Client: One tyrosine stands out in this site on 60S ribosomal protein L23 from flowering plants, the only aromatic residue in a patch rich in lysines. The target sequence is: MSKRGRGGSAGNKFRMSLGLPVAATVNCADNTGAKNLYIISVKGIKGRLNRLPSACVGDMVMATVKKGKPDLRKKVMPAVIVRQRKPWRRKDGVFMYFEDNAGVIVNPKGEMKGSAITGPIGKECADLWPRIASAANAIV

The starting nanobody, numbered sequentially along its chain, is: EVQLVESGGGVVQPGGSLRLSCVASRIIVRYSLMAWYRQTPGNQRDWLATIDADDVTYYADSVKGRFTVSRDNAKNTVYLQMNSLRPEDTALYYCRDIDNDYWGQGTLVTVSS

How do the two meet?

Consultant: All the structures and binding changes here come from computation, not measurement. That tyrosine, the target's Tyr38, hydrogen bonds to the binder's Arg96 in CDR3. Binder framework residue Trp47 rests on target strand residues Ile40, Ser41 and Met62, while CDR1 and CDR2 meet a target loop carrying Lys74, Lys75 and Val76. Each variant is compared with the template, the best design up to that point.

Client: What does Leu33Tyr do in CDR1?

Consultant: Predicted binding is weaker. The binder's Leu33 lies against the target's Lys74 and Val76, and with tyrosine there is no reliable docking arrangement. A long, flat ring may fit poorly where a branched aliphatic group sits. The starting design remains the template.

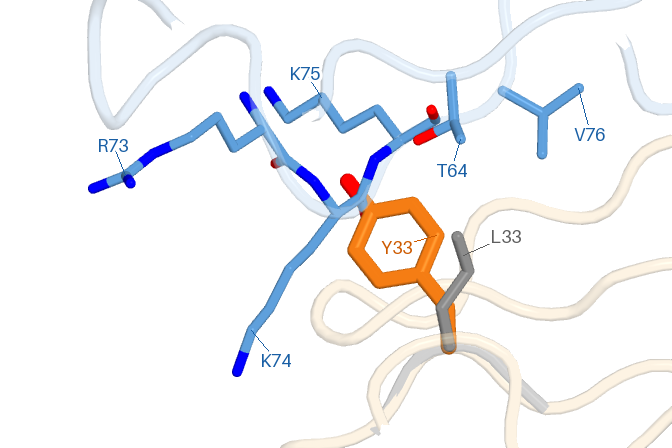
Leu33Tyr laid onto the earlier pose, with the old side chain gray, the new one orange, and target residues including Lys74, Lys75 and Val76 blue. In every panel, a dashed line is a polar contact in that particular model; the text follows the consensus of the predictions, so the two can differ.

Client: And Tyr31Phe, in the same loop?

Consultant: It is predicted to be beneficial and enters the template. Either ring only grazes the target's Lys74, so local contacts do not explain the gain from dropping the hydroxyl. Elsewhere, the binder's Ile98 gains a backbone hydrogen bond to target Lys66, while binder Trp47 loses contact with target Met62.

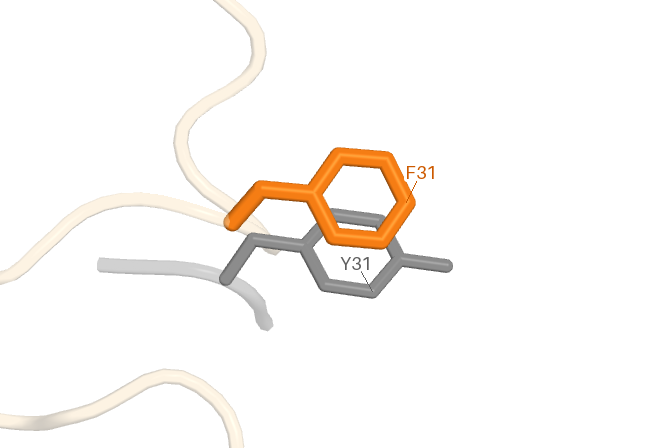
Tyr31Phe, with no target residue near enough to be drawn.

Client: What about Ile98Val in CDR3?

Consultant: Predicted binding is much weaker, so isoleucine stays. The template's Ile98 bonds to the target's Lys66 through its backbone, whereas the variant has no dependable pose. Valine offers the same backbone, which suggests that isoleucine's extra carbon helps seat the loop.

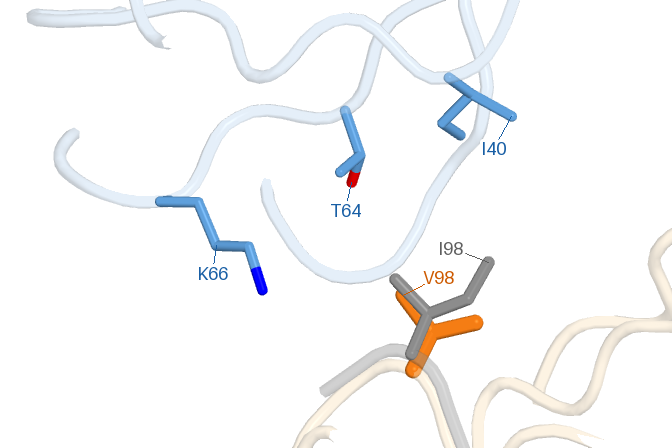
Ile98Val superimposed on the earlier pose, with target Ile40, Thr64 and Lys66.

Client: How does its neighbor respond to Asp99Gly?

Consultant: That replacement is predicted to be strongly deleterious and is dropped. The binder's Asp99 leans on the target's Lys74; with glycine, the complex cannot be placed with confidence. Removing a negative charge beside a lysine and making CDR3 more flexible could both contribute.

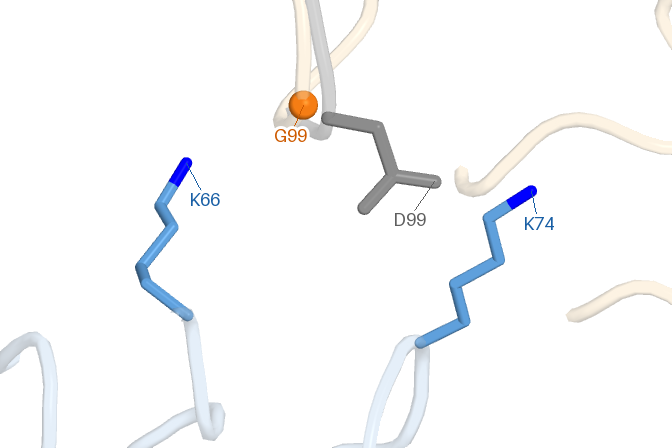
Asp99Gly overlaid on the earlier pose, with target Lys66 and Lys74.

Client: What comes of Tyr58Thr in CDR2?

Consultant: Predicted binding is stronger, and Thr58 is carried forward. The binder's tyrosine presses on the target's Val76, while threonine only brushes Val76 and Met62. Lighter contact does not itself explain a gain, though a smaller side chain may let the surrounding surfaces settle together.

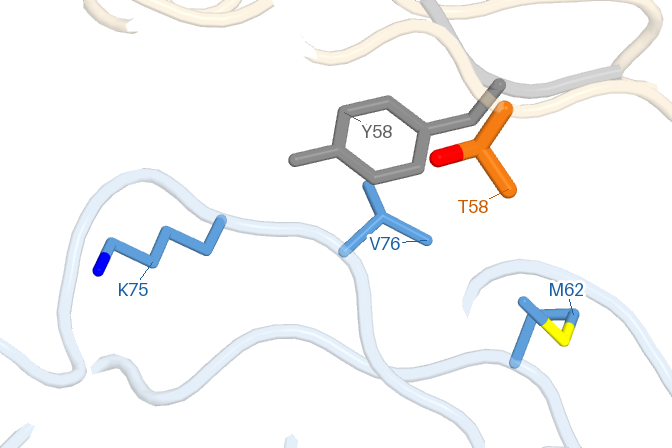
Tyr58Thr with target Met62, Lys75 and Val76.

Client: And Asp54Pro, also in CDR2?

Consultant: The prediction is for much weaker binding, leaving the template unchanged. The binder's Asp54 forms a salt bridge with the target's Lys75, and the proline variant finds no convincing pose. Proline removes the charge and restricts the backbone, and either could be responsible.

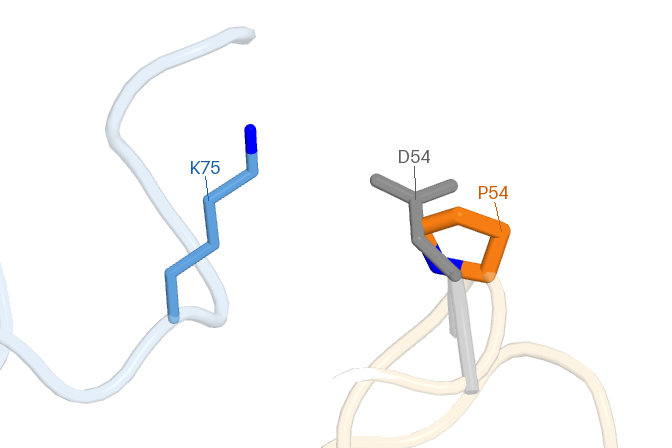
Asp54Pro set onto the earlier pose, with target Lys75.

Client: What about Asp54Asn?

Consultant: It too is predicted to be strongly deleterious, so aspartate is retained. The salt bridge to the target's Lys75 disappears, and the binder docks differently, with Asn54 hydrogen bonding to the backbone of target Arg51. Asparagine has nearly the shape of aspartate, so the negative charge is the likeliest requirement behind both results at this position.

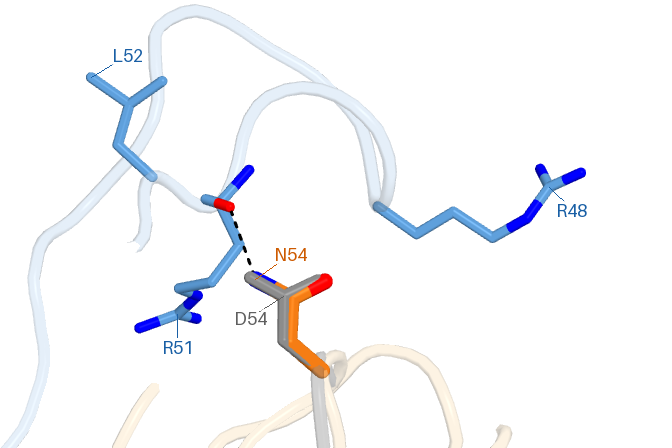
Asp54Asn with the old binder laid onto the new pose, beside target Arg48, Arg51 and Leu52.

Client: Back in CDR1, how does Leu33Val fare?

Consultant: Predicted binding is far weaker, and leucine stays. In this template the binder's Leu33 nestles against the target's Lys74, Lys75 and Val76; valine yields no trustworthy complex. Lysine's hydrocarbon stem makes a good partner for a nonpolar group, but valine may be too short to reach across this loop.

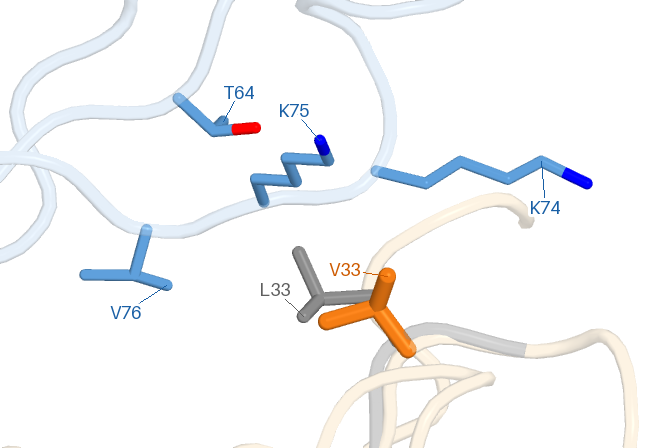
Leu33Val placed on the earlier pose, with target Thr64, Lys74, Lys75 and Val76.

Client: What happens with Phe31Asp + Ala53Val?

Consultant: Together they are predicted to be beneficial, and both join the template. Binder position 31 makes a backbone hydrogen bond to the target's Lys74 before and after. In CDR2, Ala53 has no lasting target contact, but Val53 packs against Lys74, and the binder's Asp52 now rests on target Lys75. Extra nonpolar contact and a negative charge near lysines are both plausible benefits, but their contributions cannot be separated.

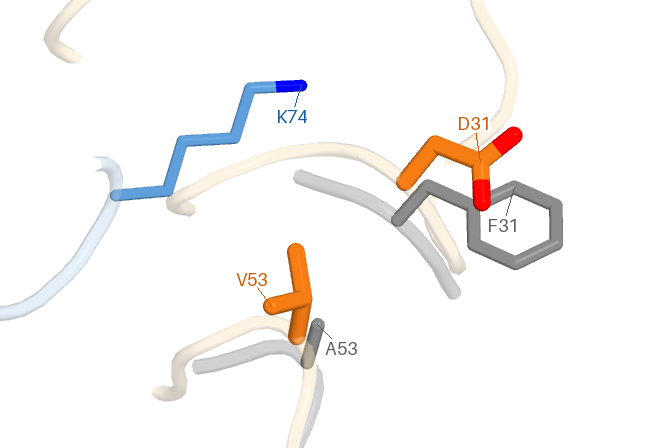
Phe31Asp + Ala53Val with target Lys74.

Client: And Leu33Gly on that template?

Consultant: Much weaker binding is predicted, so it is set aside. The binder's leucine touches the target's Lys74, Lys75 and Val76, while glycine leaves the docking uncertain. With no side chain at all, it presumably opens a gap against that loop.

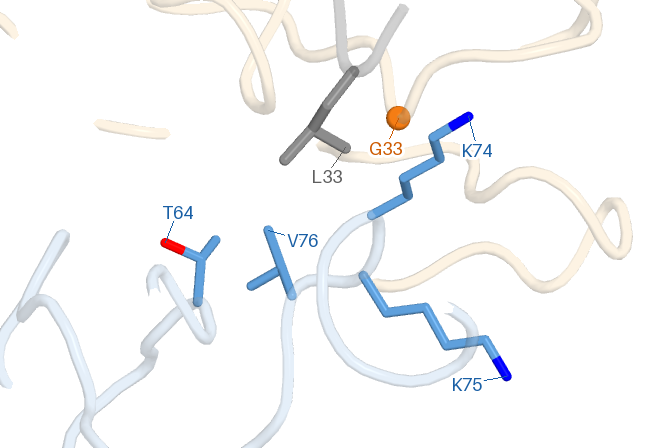
Leu33Gly with target Thr64, Lys74, Lys75 and Val76.

Client: What does Leu33Phe give?

Consultant: A large deleterious effect is predicted, and the template stands. The binder's packing against target Lys74 through Val76 gives way to an unresolved pose. Phenylalanine is hydrophobic and lacks tyrosine's hydroxyl, so the difficulty with aromatics here seems to lie in the ring's size or shape.

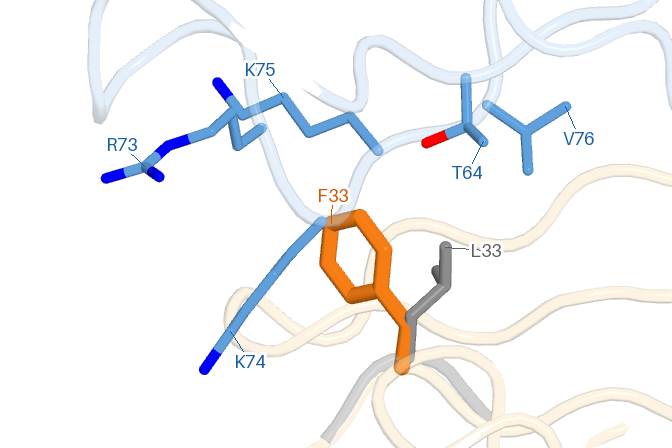
Leu33Phe superimposed on the earlier pose, with target residues including Lys74, Lys75 and Val76.

Client: How about Leu33Ile + Asp99Phe?

Consultant: Predicted binding is far weaker, and neither is kept. In the template, Leu33 packs along the target's Lys74 through Val76, and Asp99 now has a salt bridge to target Lys66. The variant has no credible pose. Isoleucine branches closer to the backbone, and phenylalanine, like glycine earlier, removes the charge at 99. Either could account for the loss.

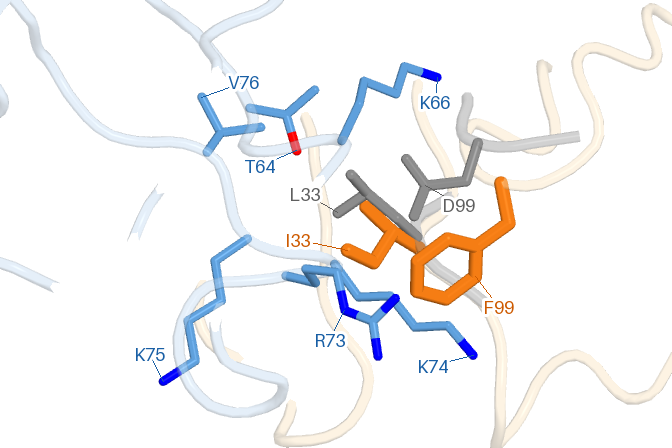
Leu33Ile + Asp99Phe laid onto the earlier pose, with target residues including Lys66, Lys74, Lys75 and Val76.

Client: What is the effect of Thr50Ala in CDR2?

Consultant: Stronger binding is predicted, so Ala50 goes into the template. The binder's threonine sits against the target's Val76, which alanine only just reaches. As at binder position 58, a smaller residue is favored beside this valine. Relief of crowding, or removal of a hydroxyl from a nonpolar contact, might explain it.

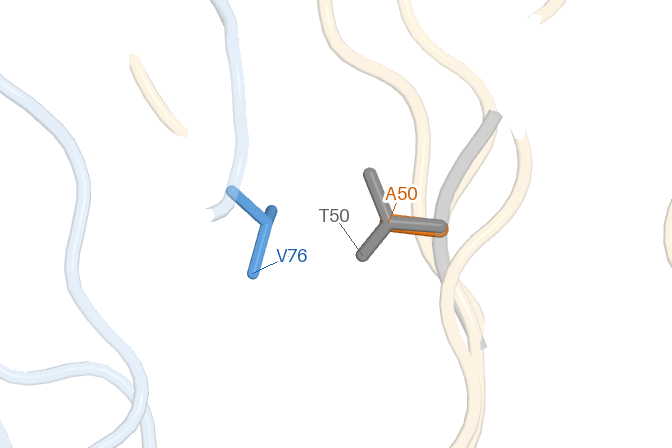
Thr50Ala with target Val76.

Client: And Val56Lys in that loop?

Consultant: It is predicted to be neutral, and the template keeps valine. Neither side chain at binder position 56 makes a consistent target contact, which probably explains why a positive charge is tolerated despite the target's many lysines.

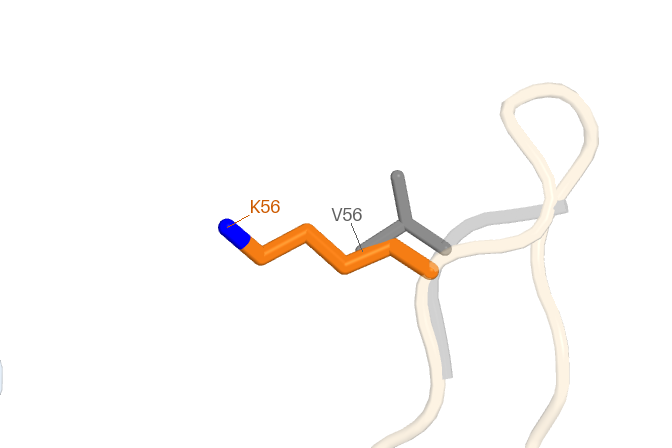
Val56Lys, with no target residue close enough to appear.

Client: What does Leu33Phe do with Ala50 in place?

Consultant: Predicted binding is again much weaker, so leucine remains. The binder's Leu33 still lies along the target's Lys74, Lys75 and Val76, and phenylalanine still gives no settled pose. Trimming position 50 apparently does not make the ring acceptable.

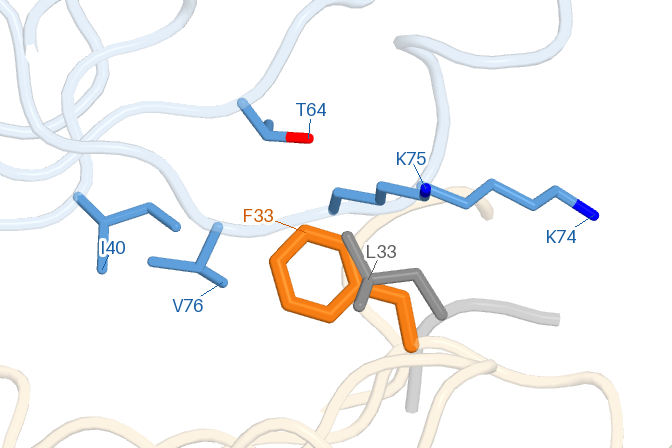
Leu33Phe with target Ile40, Thr64, Lys74, Lys75 and Val76.

Client: Which design comes out best overall?

Consultant: The one carrying Tyr31Asp + Thr50Ala + Ala53Val + Tyr58Thr, with position 31 reached by way of phenylalanine. Its predicted binding is much stronger than that of the starting design, and its interface is modelled with confidence. Its sequence is: EVQLVESGGGVVQPGGSLRLSCVASRIIVRDSLMAWYRQTPGNQRDWLAAIDVDDVTTYADSVKGRFTVSRDNAKNTVYLQMNSLRPEDTALYYCRDIDNDYWGQGTLVTVSS

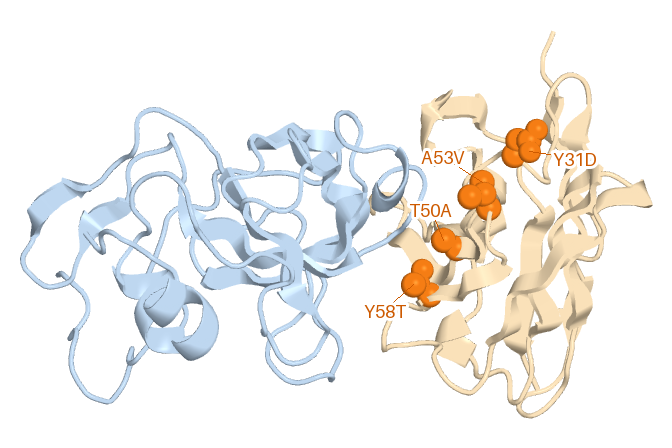
The whole final complex, with the target pale blue, the binder pale orange, and side chains that differ from the start as orange spheres.

Client: So what does this target want from a binder?

Consultant: The predictions favor closely fitted aliphatic packing on the target's Lys74 to Val76 loop, with acidic partners for the surrounding positive charges. Leucine is preferred at binder position 33, where smaller and aromatic residues both fare worse; isoleucine appears only in a pair, so its own effect is unknown. Binder Val53 and Asp31, introduced together, meet target Lys74 through side chain and backbone respectively. Beside target Val76, the small binder residues Ala50 and Thr58 are favored.

The predictions also favor keeping the binder's Asp54, which pairs with target Lys75 in earlier templates, although that bridge is not evident in the final model. In CDR3 they favor Asp99, bonded to target Lys66, and Ile98, which ends up against target Tyr38. The final model also pairs binder Arg96 with target Tyr38, binder Trp47 with target Ile40, and binder Asp46 and Asp61 with target Arg51 and Lys43, though no variant tests those binder positions.

For predicted binding, avoid resizing Leu33, shortening Ile98, removing the charge at 54 or 99, or restoring bulk at 50 and 58.